The target is a glutamate ligase domain-containing protein from Dialister.

Target sequence: MIDDSYNANPLSMEMAFHAMRQVNGKHYFLVLGDMGELGEKEEQFHYELGKIAANIGFDGMITVGKLSRHTAMGARDAGKTNIMECTTCEDAWQRLQKMIQSGDVVLVKGSRYMHMETILELWRKSLN

Starting nanobody (VHH), numbered sequentially along the chain: EVQLVESGGGLVQAGGSLRLSCVASGISFLGDWLAWYRQPPGNERDWVATILEDQTGYADSVKGRFTVSRDNAKNTLYLQMNSLEPEDTATYYCWDVYHDIWGQGTLVTVSS

Folding the sequences together gives this model.
Amino acid sequence: MIDDSYNANPLSMEMAFHAMRQVNGKHYFLVLGDMGELGEKEEQFHYELGKIAANIGFDGMITVGKLSRHTAMGARDAGKTNIMECTTCEDAWQRLQKMIQSGDVVLVKGSRYMHMETILELWRKSLN
Amino acid sequence: EVQLVESGGGLVQAGGSLRLSCVASGISFLGDWLAWYRQPPGNERDWVATILEDQTGYADSVKGRFTVSRDNAKNTLYLQMNSLEPEDTATYYCWDVYHDIWGQGTLVTVSS
């Protein structure tokens, strides 16, 4: 489990992807929320992030938020599949729990305004 | 035709330095997410460094030794490699993420 307590920006997202792949696991899943405060190129940066994620490799991606739809588009354009776009963290959790199994690696990351910690809270509750 | 061409590789002794260049033609690097990757012999391609506008990021194995930069007027991406070690031996590739274009690579060999 890789937690997102940082503000998300393009470089921190890319570095998190590289760190995720260093963790030994069966399958790799990304749950990505919007990056904030990126200015005029925000859509391009989200799109490029999707291409970077595809290059690094993953077995599934869930996006949360409007800007992250461009991240999903970038990953699809790079040939990745198993990509779902959500508007809420609750919907993202519902889809994620149906996809993951023991031994999988999940990265949850987005700007603080996305409240991505909600997904971790829901995951912890499901363990009971 | 859109091309990225890396240069500056070669044989260098451990502890030495090299500067790699990646020149774009047919596109502009301005504003693009640019990266250096390397492929050691018999291994997968590994991330080395990234530059986006004024921000840079580095793999732990090269941090403090390598510096990525760019010259927008020359449409060129650079990788300054100092304190080279034999484990830095690889083919180095540049990548323009937005255009999704890779160069053909330049070989760096570091002898002990």

All structures and outcomes below are computed predictions, and none has been confirmed by experiment.

The first candidate, Leu52Glu+Glu53Met in the binder's CDR2, comes out far behind the starting design in the prediction. Leu52 originally rests against target Pro10, Leu11 and Phe45, while Glu53 only grazes Phe45. The edited binder cannot be placed reliably on the target. A carboxylate on this nonpolar patch is a likely cause, although the two edits cannot be separated.

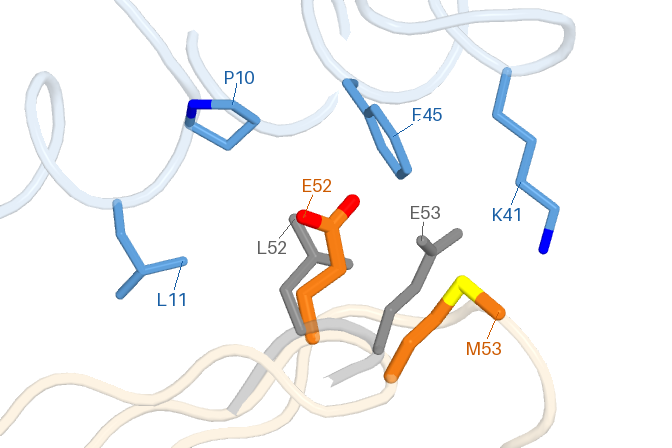
Leu52Glu+Glu53Met is laid onto the earlier pose near target Pro10, Leu11, Lys41 and Phe45, with old side chains gray, new ones orange and target residues blue. Dashes in these pictures mark polar contacts in a single prediction; the text counts only contacts that most of the models share.

With Gly31Lys+Gln55Glu, predicted binding is stronger than for the starting design. In CDR1, Gly31 skims target Lys41, Gln44 and Phe45, whereas Lys31 skims only Lys41. In CDR2, Glu55 makes lighter contact with target Leu11 than Gln55 does, and binder Leu52 also loses its packing there. Binder Asp32 no longer lies close to target Glu48, so relief of charge repulsion may explain the gain, though neither edit can be credited alone. Both are carried forward in the best design so far.

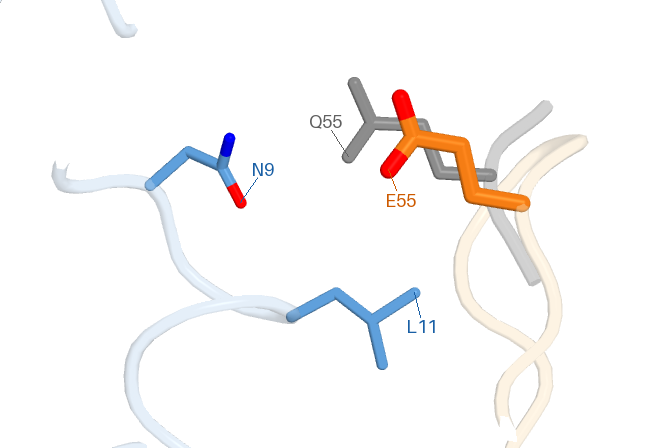
Gln55Glu is shown with target Asn9 and Leu11.

Leu52Tyr is predicted to be strongly deleterious. Leucine fits against target Pro10 and Phe45, but tyrosine yields no dependable binding arrangement. Its larger, hydroxyl-bearing ring may be too bulky or too polar for this patch, and Leu52 stays.

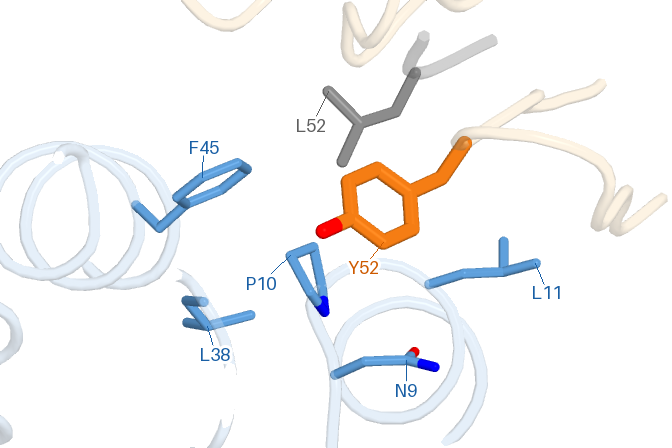
Leu52Tyr is shown among target Asn9, Pro10, Leu11, Leu38 and Phe45.

Asp100Glu, in CDR3, makes the modelled interaction weaker. Both aspartate and glutamate lie against target Lys51 and form a salt bridge with it, so the contacts do not explain the difference. The shorter aspartate is retained.

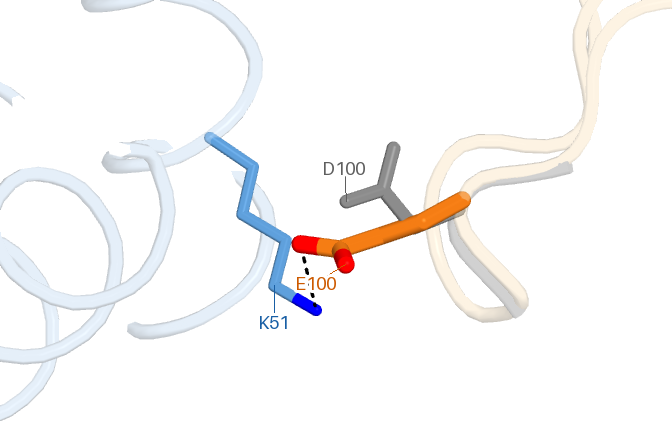
Asp100Glu is shown beside target Lys51.

The Trp95Asn candidate falls far behind the best design so far in the prediction. Trp95, in CDR3, lays its broad indole against target Ile52 and Asn55, and with asparagine the binder's placement becomes uncertain. A small polar amide probably cannot replace the ring as a cover for the hydrophobic isoleucine.

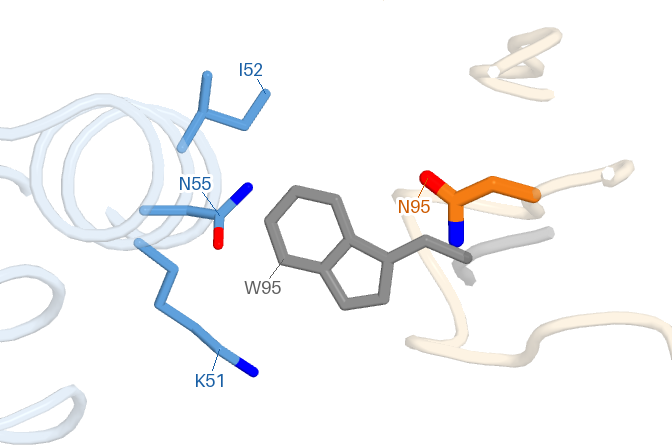
Trp95Asn is shown with target Lys51, Ile52 and Asn55.

For Tyr98Ile, also in CDR3, predicted binding is weaker. Tyrosine spans target Gln44 and Glu48, while isoleucine keeps only Glu48. The neighbouring binder residues lose contacts too: Val97 parts from target Glu48, and Asp100 gives up both its packing and its salt bridge with target Lys51. The shorter, β-branched side chain may shift how the whole loop sits.

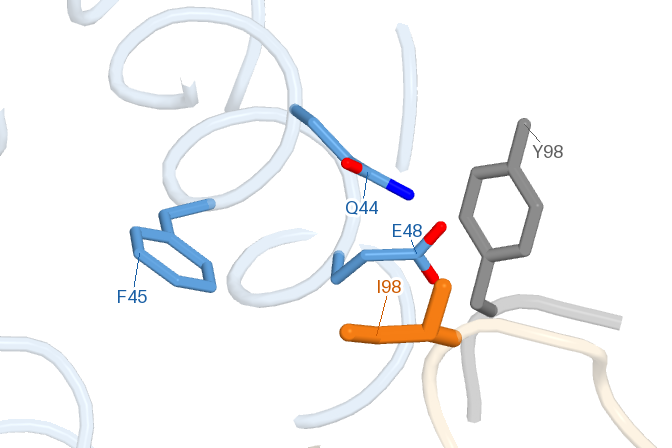
Tyr98Ile is shown with target Gln44, Phe45 and Glu48.

With Tyr58Phe+Tyr98Leu, the modelled interaction gets much weaker. Position 58, in CDR2, has no persistent target contact with either ring. Leu98 gains a backbone hydrogen bond to target Gln44 and lies against Gln44 and Phe45, leaving Glu48, while binder Trp95 loses its contact with target Asn55. This suggests a displacement of CDR3 that the new bond does not offset, but an indirect effect of Tyr58Phe cannot be excluded.

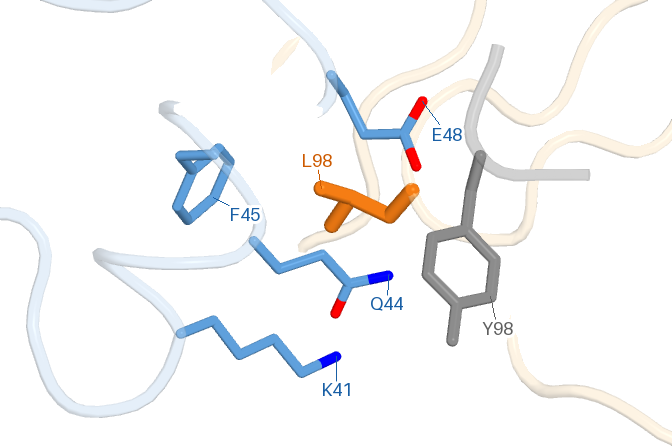
Tyr98Leu is shown with target Lys41, Gln44, Phe45 and Glu48.

Val97Tyr comes out behind in the prediction. This CDR3 valine nestles against target Glu48 and Ile52. Tyrosine keeps Ile52 and trades Glu48 for target Glu14, to which it forms a hydrogen bond. Meanwhile, binder Trp95 separates from target Ile52, and binder Tyr98 from target Glu48. The large ring appears to gain its new partner at the expense of the surrounding fit, and Val97 is kept.

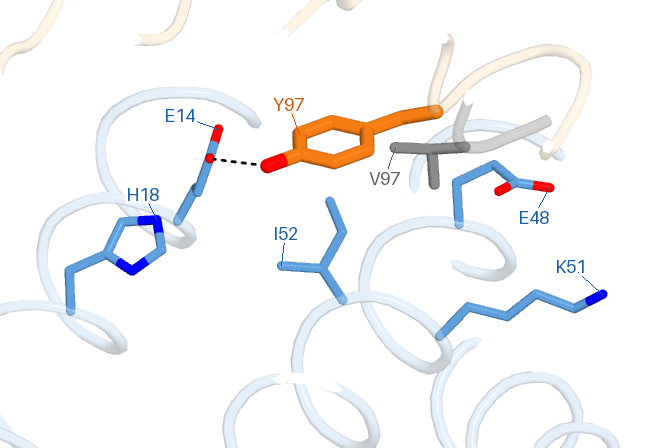
Val97Tyr is shown among target Glu14, His18, Glu48, Lys51 and Ile52.

The CDR2 pair Thr50Asn+Glu55Asp is predicted to be highly deleterious. Thr50 touches target Leu11 and Glu14 and hydrogen-bonds to Glu14, whereas Glu55 merely brushes Leu11. No trustworthy complex emerges for the candidate. Losing threonine's combination of methyl and hydroxyl groups is a plausible cause, though the edit at position 55 may contribute.

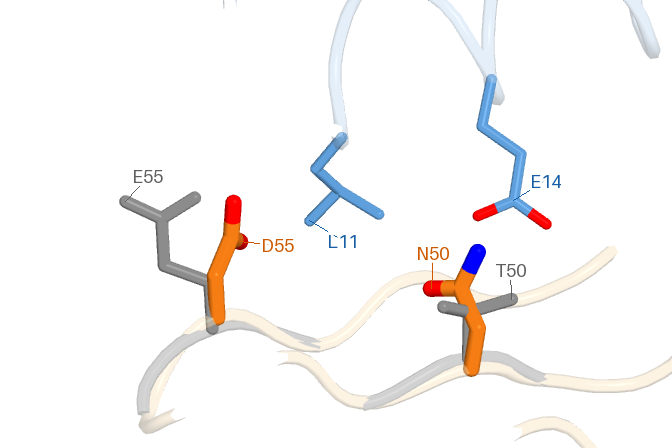
Thr50Asn+Glu55Asp is laid onto the earlier pose beside target Leu11 and Glu14.

Thr50Lys makes predicted binding much weaker. In place of threonine's close fit to target Leu11 and Glu14, there is no well-defined bound position. Lysine could in principle pair with Glu14, but its long chain probably cannot be accommodated where the compact threonine makes its hydrogen bond.

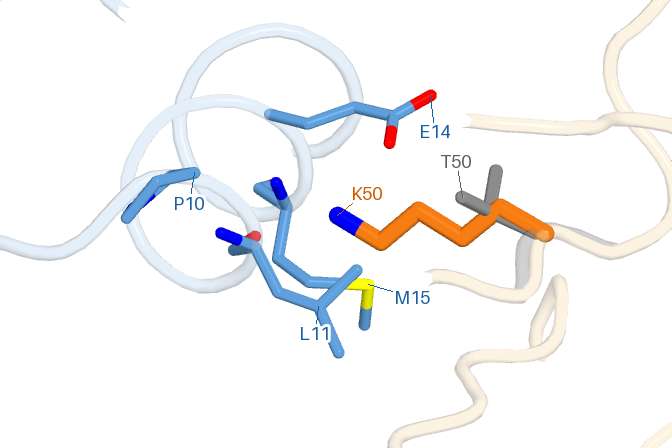
Thr50Lys is laid onto the earlier pose near target Pro10, Leu11, Glu14 and Met15.

Phe29Ile, in CDR1, comes out ahead in the prediction. Neither side chain makes lasting contact with the target, but binder Tyr98 regains a backbone hydrogen bond to target Glu48 that is also present in the starting design. The effect is presumably indirect, perhaps through the way a smaller hydrophobic residue lets the loops settle. Ile29 joins Lys31 and Glu55 in the best design so far.

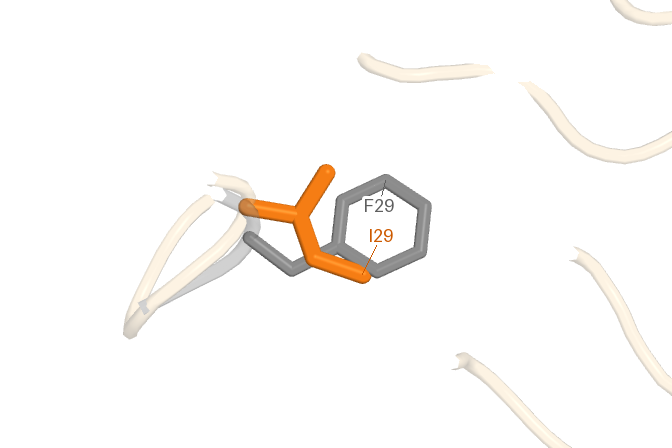
Phe29Ile is shown with no target residue close enough to be drawn.

With Tyr98Arg, the modelled interaction gets stronger. Arginine lies along target Gln44 and Glu48 as tyrosine does, although the backbone hydrogen bond to Glu48 disappears. Its long chain spans both residues, which neither isoleucine nor leucine does in the earlier candidates. Its positive charge may also suit the acidic Glu48, even though no salt bridge is seen. Arg98 is carried forward.

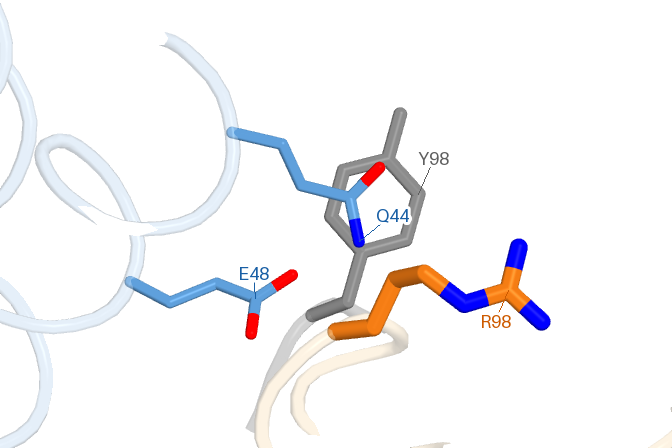
Tyr98Arg is shown with target Gln44 and Glu48.

Thr50Ile is predicted to be deleterious relative to this updated design. Isoleucine preserves the contacts with target Leu11 and Glu14 and adds Met15, but it has no hydroxyl for the hydrogen bond to Glu14. The extra nonpolar contact apparently does not repay the loss of a polar partner for that carboxylate, and Thr50 stays.

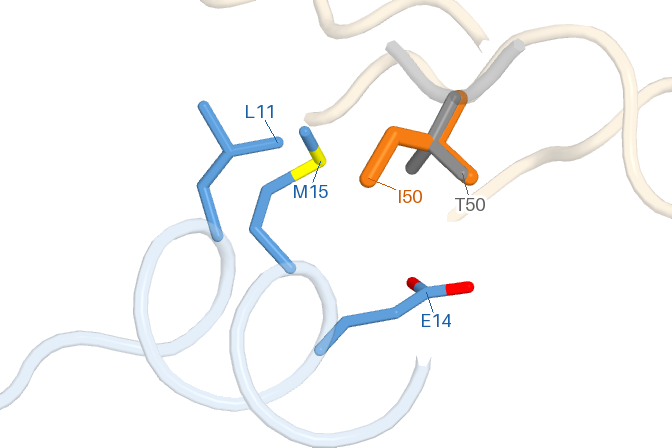
Thr50Ile is shown with target Leu11, Glu14 and Met15.

The CDR2 edit Thr56Arg is predicted to be about neutral. Both residues make only glancing contact with target Leu11, consistent with a peripheral position that has room for a longer, charged side chain. The edit is not adopted.

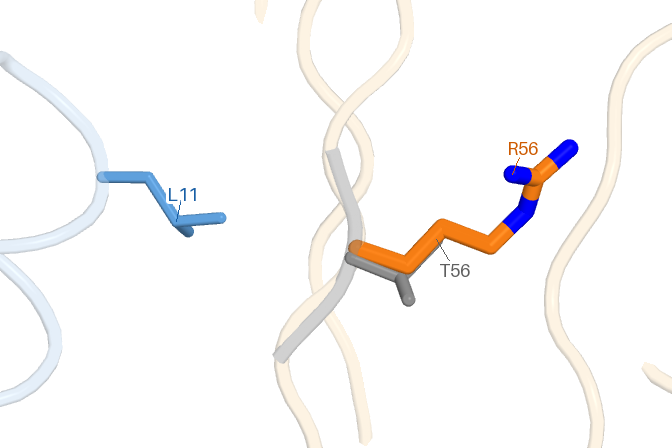
Thr56Arg is shown beside target Leu11.

Glu55Phe+Trp95Ile comes out far behind the best design so far in the prediction. Before the edits, Glu55 lightly touches target Asn9 and Leu11, and Trp95 covers target Ile52 and Asn55. Afterwards, the binder has no reliable placement. Together with Trp95Asn, this suggests that position 95 needs the breadth of the indole as well as its hydrophobicity, although Phe55 may share responsibility.

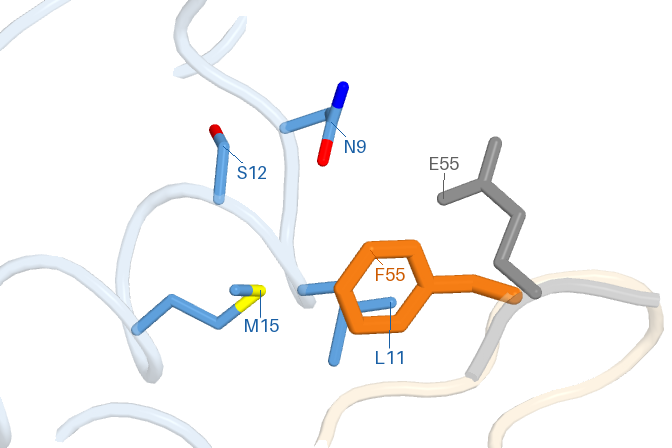
Glu55Phe is laid onto the earlier pose near target Asn9, Leu11, Ser12 and Met15.

For Trp33Val, in CDR1, predicted binding is much weaker. Trp33 sits among target Pro10, Phe45, Glu48, Leu49 and Ile52 and hydrogen-bonds to Glu14. Valine retains only Glu48, with which it makes a backbone hydrogen bond, and binder Asp32 again approaches the like charge of that glutamate. The small side chain probably leaves a largely hydrophobic pocket unfilled.

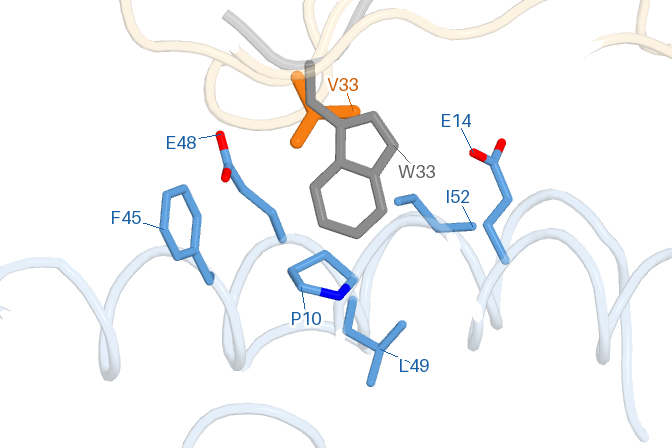
Trp33Val is shown among target Pro10, Glu14, Phe45, Glu48, Leu49 and Ile52.

Trp33Arg+His99Tyr makes the modelled interaction much weaker. Arg33 forms salt bridges with target Glu14 and Glu48, hydrogen-bonds to the backbone of Pro10 and rests against Pro10 and Ile52. However, it lacks tryptophan's contacts with target Phe45 and Leu49, and binder Arg98 loses its packing against Glu48. Position 99, in CDR3, has no consistent target contact before or after. Charge pairing seems a poor substitute for the buried ring, although the effect of Arg33 is not isolated.

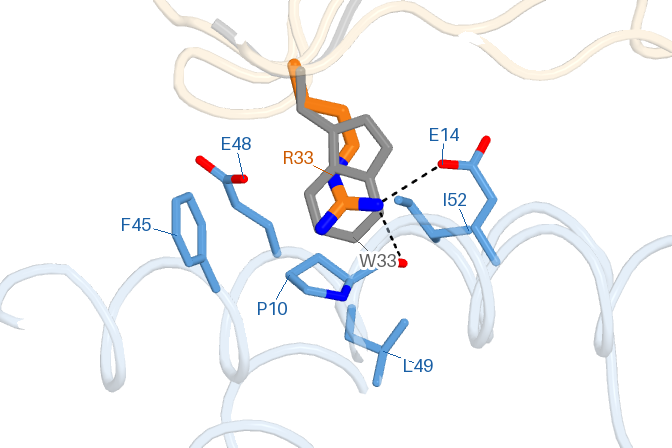
Trp33Arg is shown among target Pro10, Glu14, Phe45, Glu48, Leu49 and Ile52.

Trp33Phe+Val97Tyr is predicted to be strongly deleterious. Trp33 and Val97 both contact target Glu48 and Ile52, and replacing them together leaves the binding geometry unresolved. Phenylalanine is aromatic but smaller than tryptophan, and its ring cannot donate the hydrogen bond to target Glu14. Val97Tyr alone is already unfavorable in an earlier background, so the share due to Phe33 is uncertain.

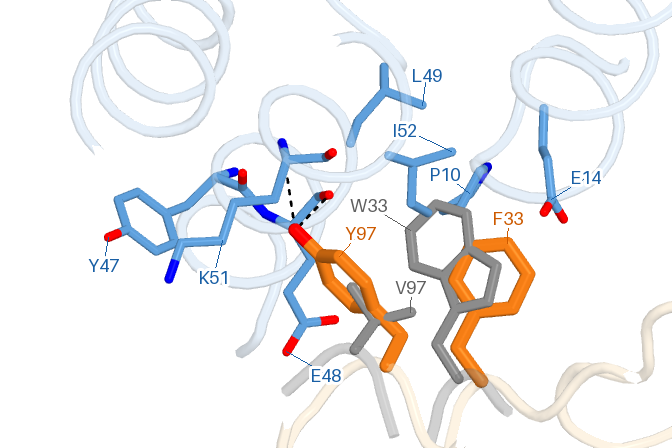
Trp33Phe+Val97Tyr is shown with target residues including Pro10, Glu14, Glu48, Leu49 and Ile52.

The best design overall carries Phe29Ile+Gly31Lys+Gln55Glu+Tyr98Arg. It comes out far ahead of the starting design in the prediction, and its interface is modelled with confidence.

Final sequence: EVQLVESGGGLVQAGGSLRLSCVASGISILKDWLAWYRQPPGNERDWVATILEDETGYADSVKGRFTVSRDNAKNTLYLQMNSLEPEDTATYYCWDVRHDIWGQGTLVTVSS

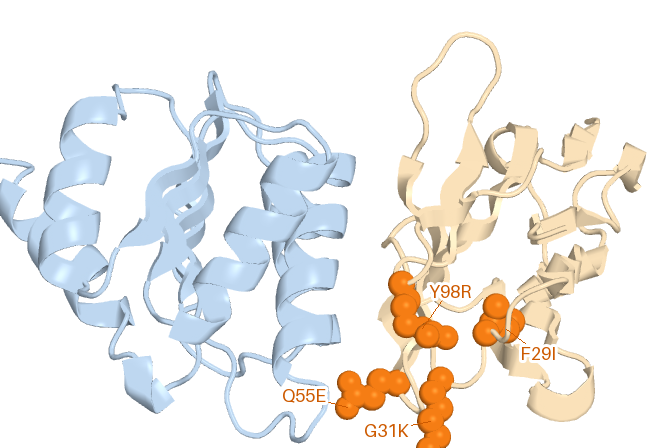
The final complex is shown with the target pale blue, the binder pale orange and the side chains that differ from the start as orange spheres.

The predictions favor a binder that covers the nonpolar parts of this mostly helical site while offering partners to the polar residues around them. At the centre, they favor tryptophan at binder position 33, contacting target Pro10, Phe45, Glu48, Leu49 and Ile52 and hydrogen-bonding to Glu14. In CDR2, they favor a compact, hydroxyl-bearing Thr50 for target Leu11 and Glu14, and an aliphatic Leu52 for target Pro10 and Phe45. In CDR3, the preferred set is a broad Trp95 over target Ile52 and Asn55, a small Val97, a long, positive Arg98 along target Gln44 and Glu48, and a short, acidic Asp100 paired with target Lys51. The binder's framework also takes part, with Trp47 against target His18 and Tyr37 and Trp102 at target Asn55, although no edit tests these positions.

Predicted gains come from Arg98 and from changes outside this core, namely Ile29 and the Lys31 and Glu55 pair, which may help by keeping binder Asp32 away from target Glu48. The predictions argue against replacing Trp33 or Trp95 with smaller residues, enlarging binder positions 50, 52 or 97, and gaining a new hydrogen bond or salt bridge at the cost of existing packing.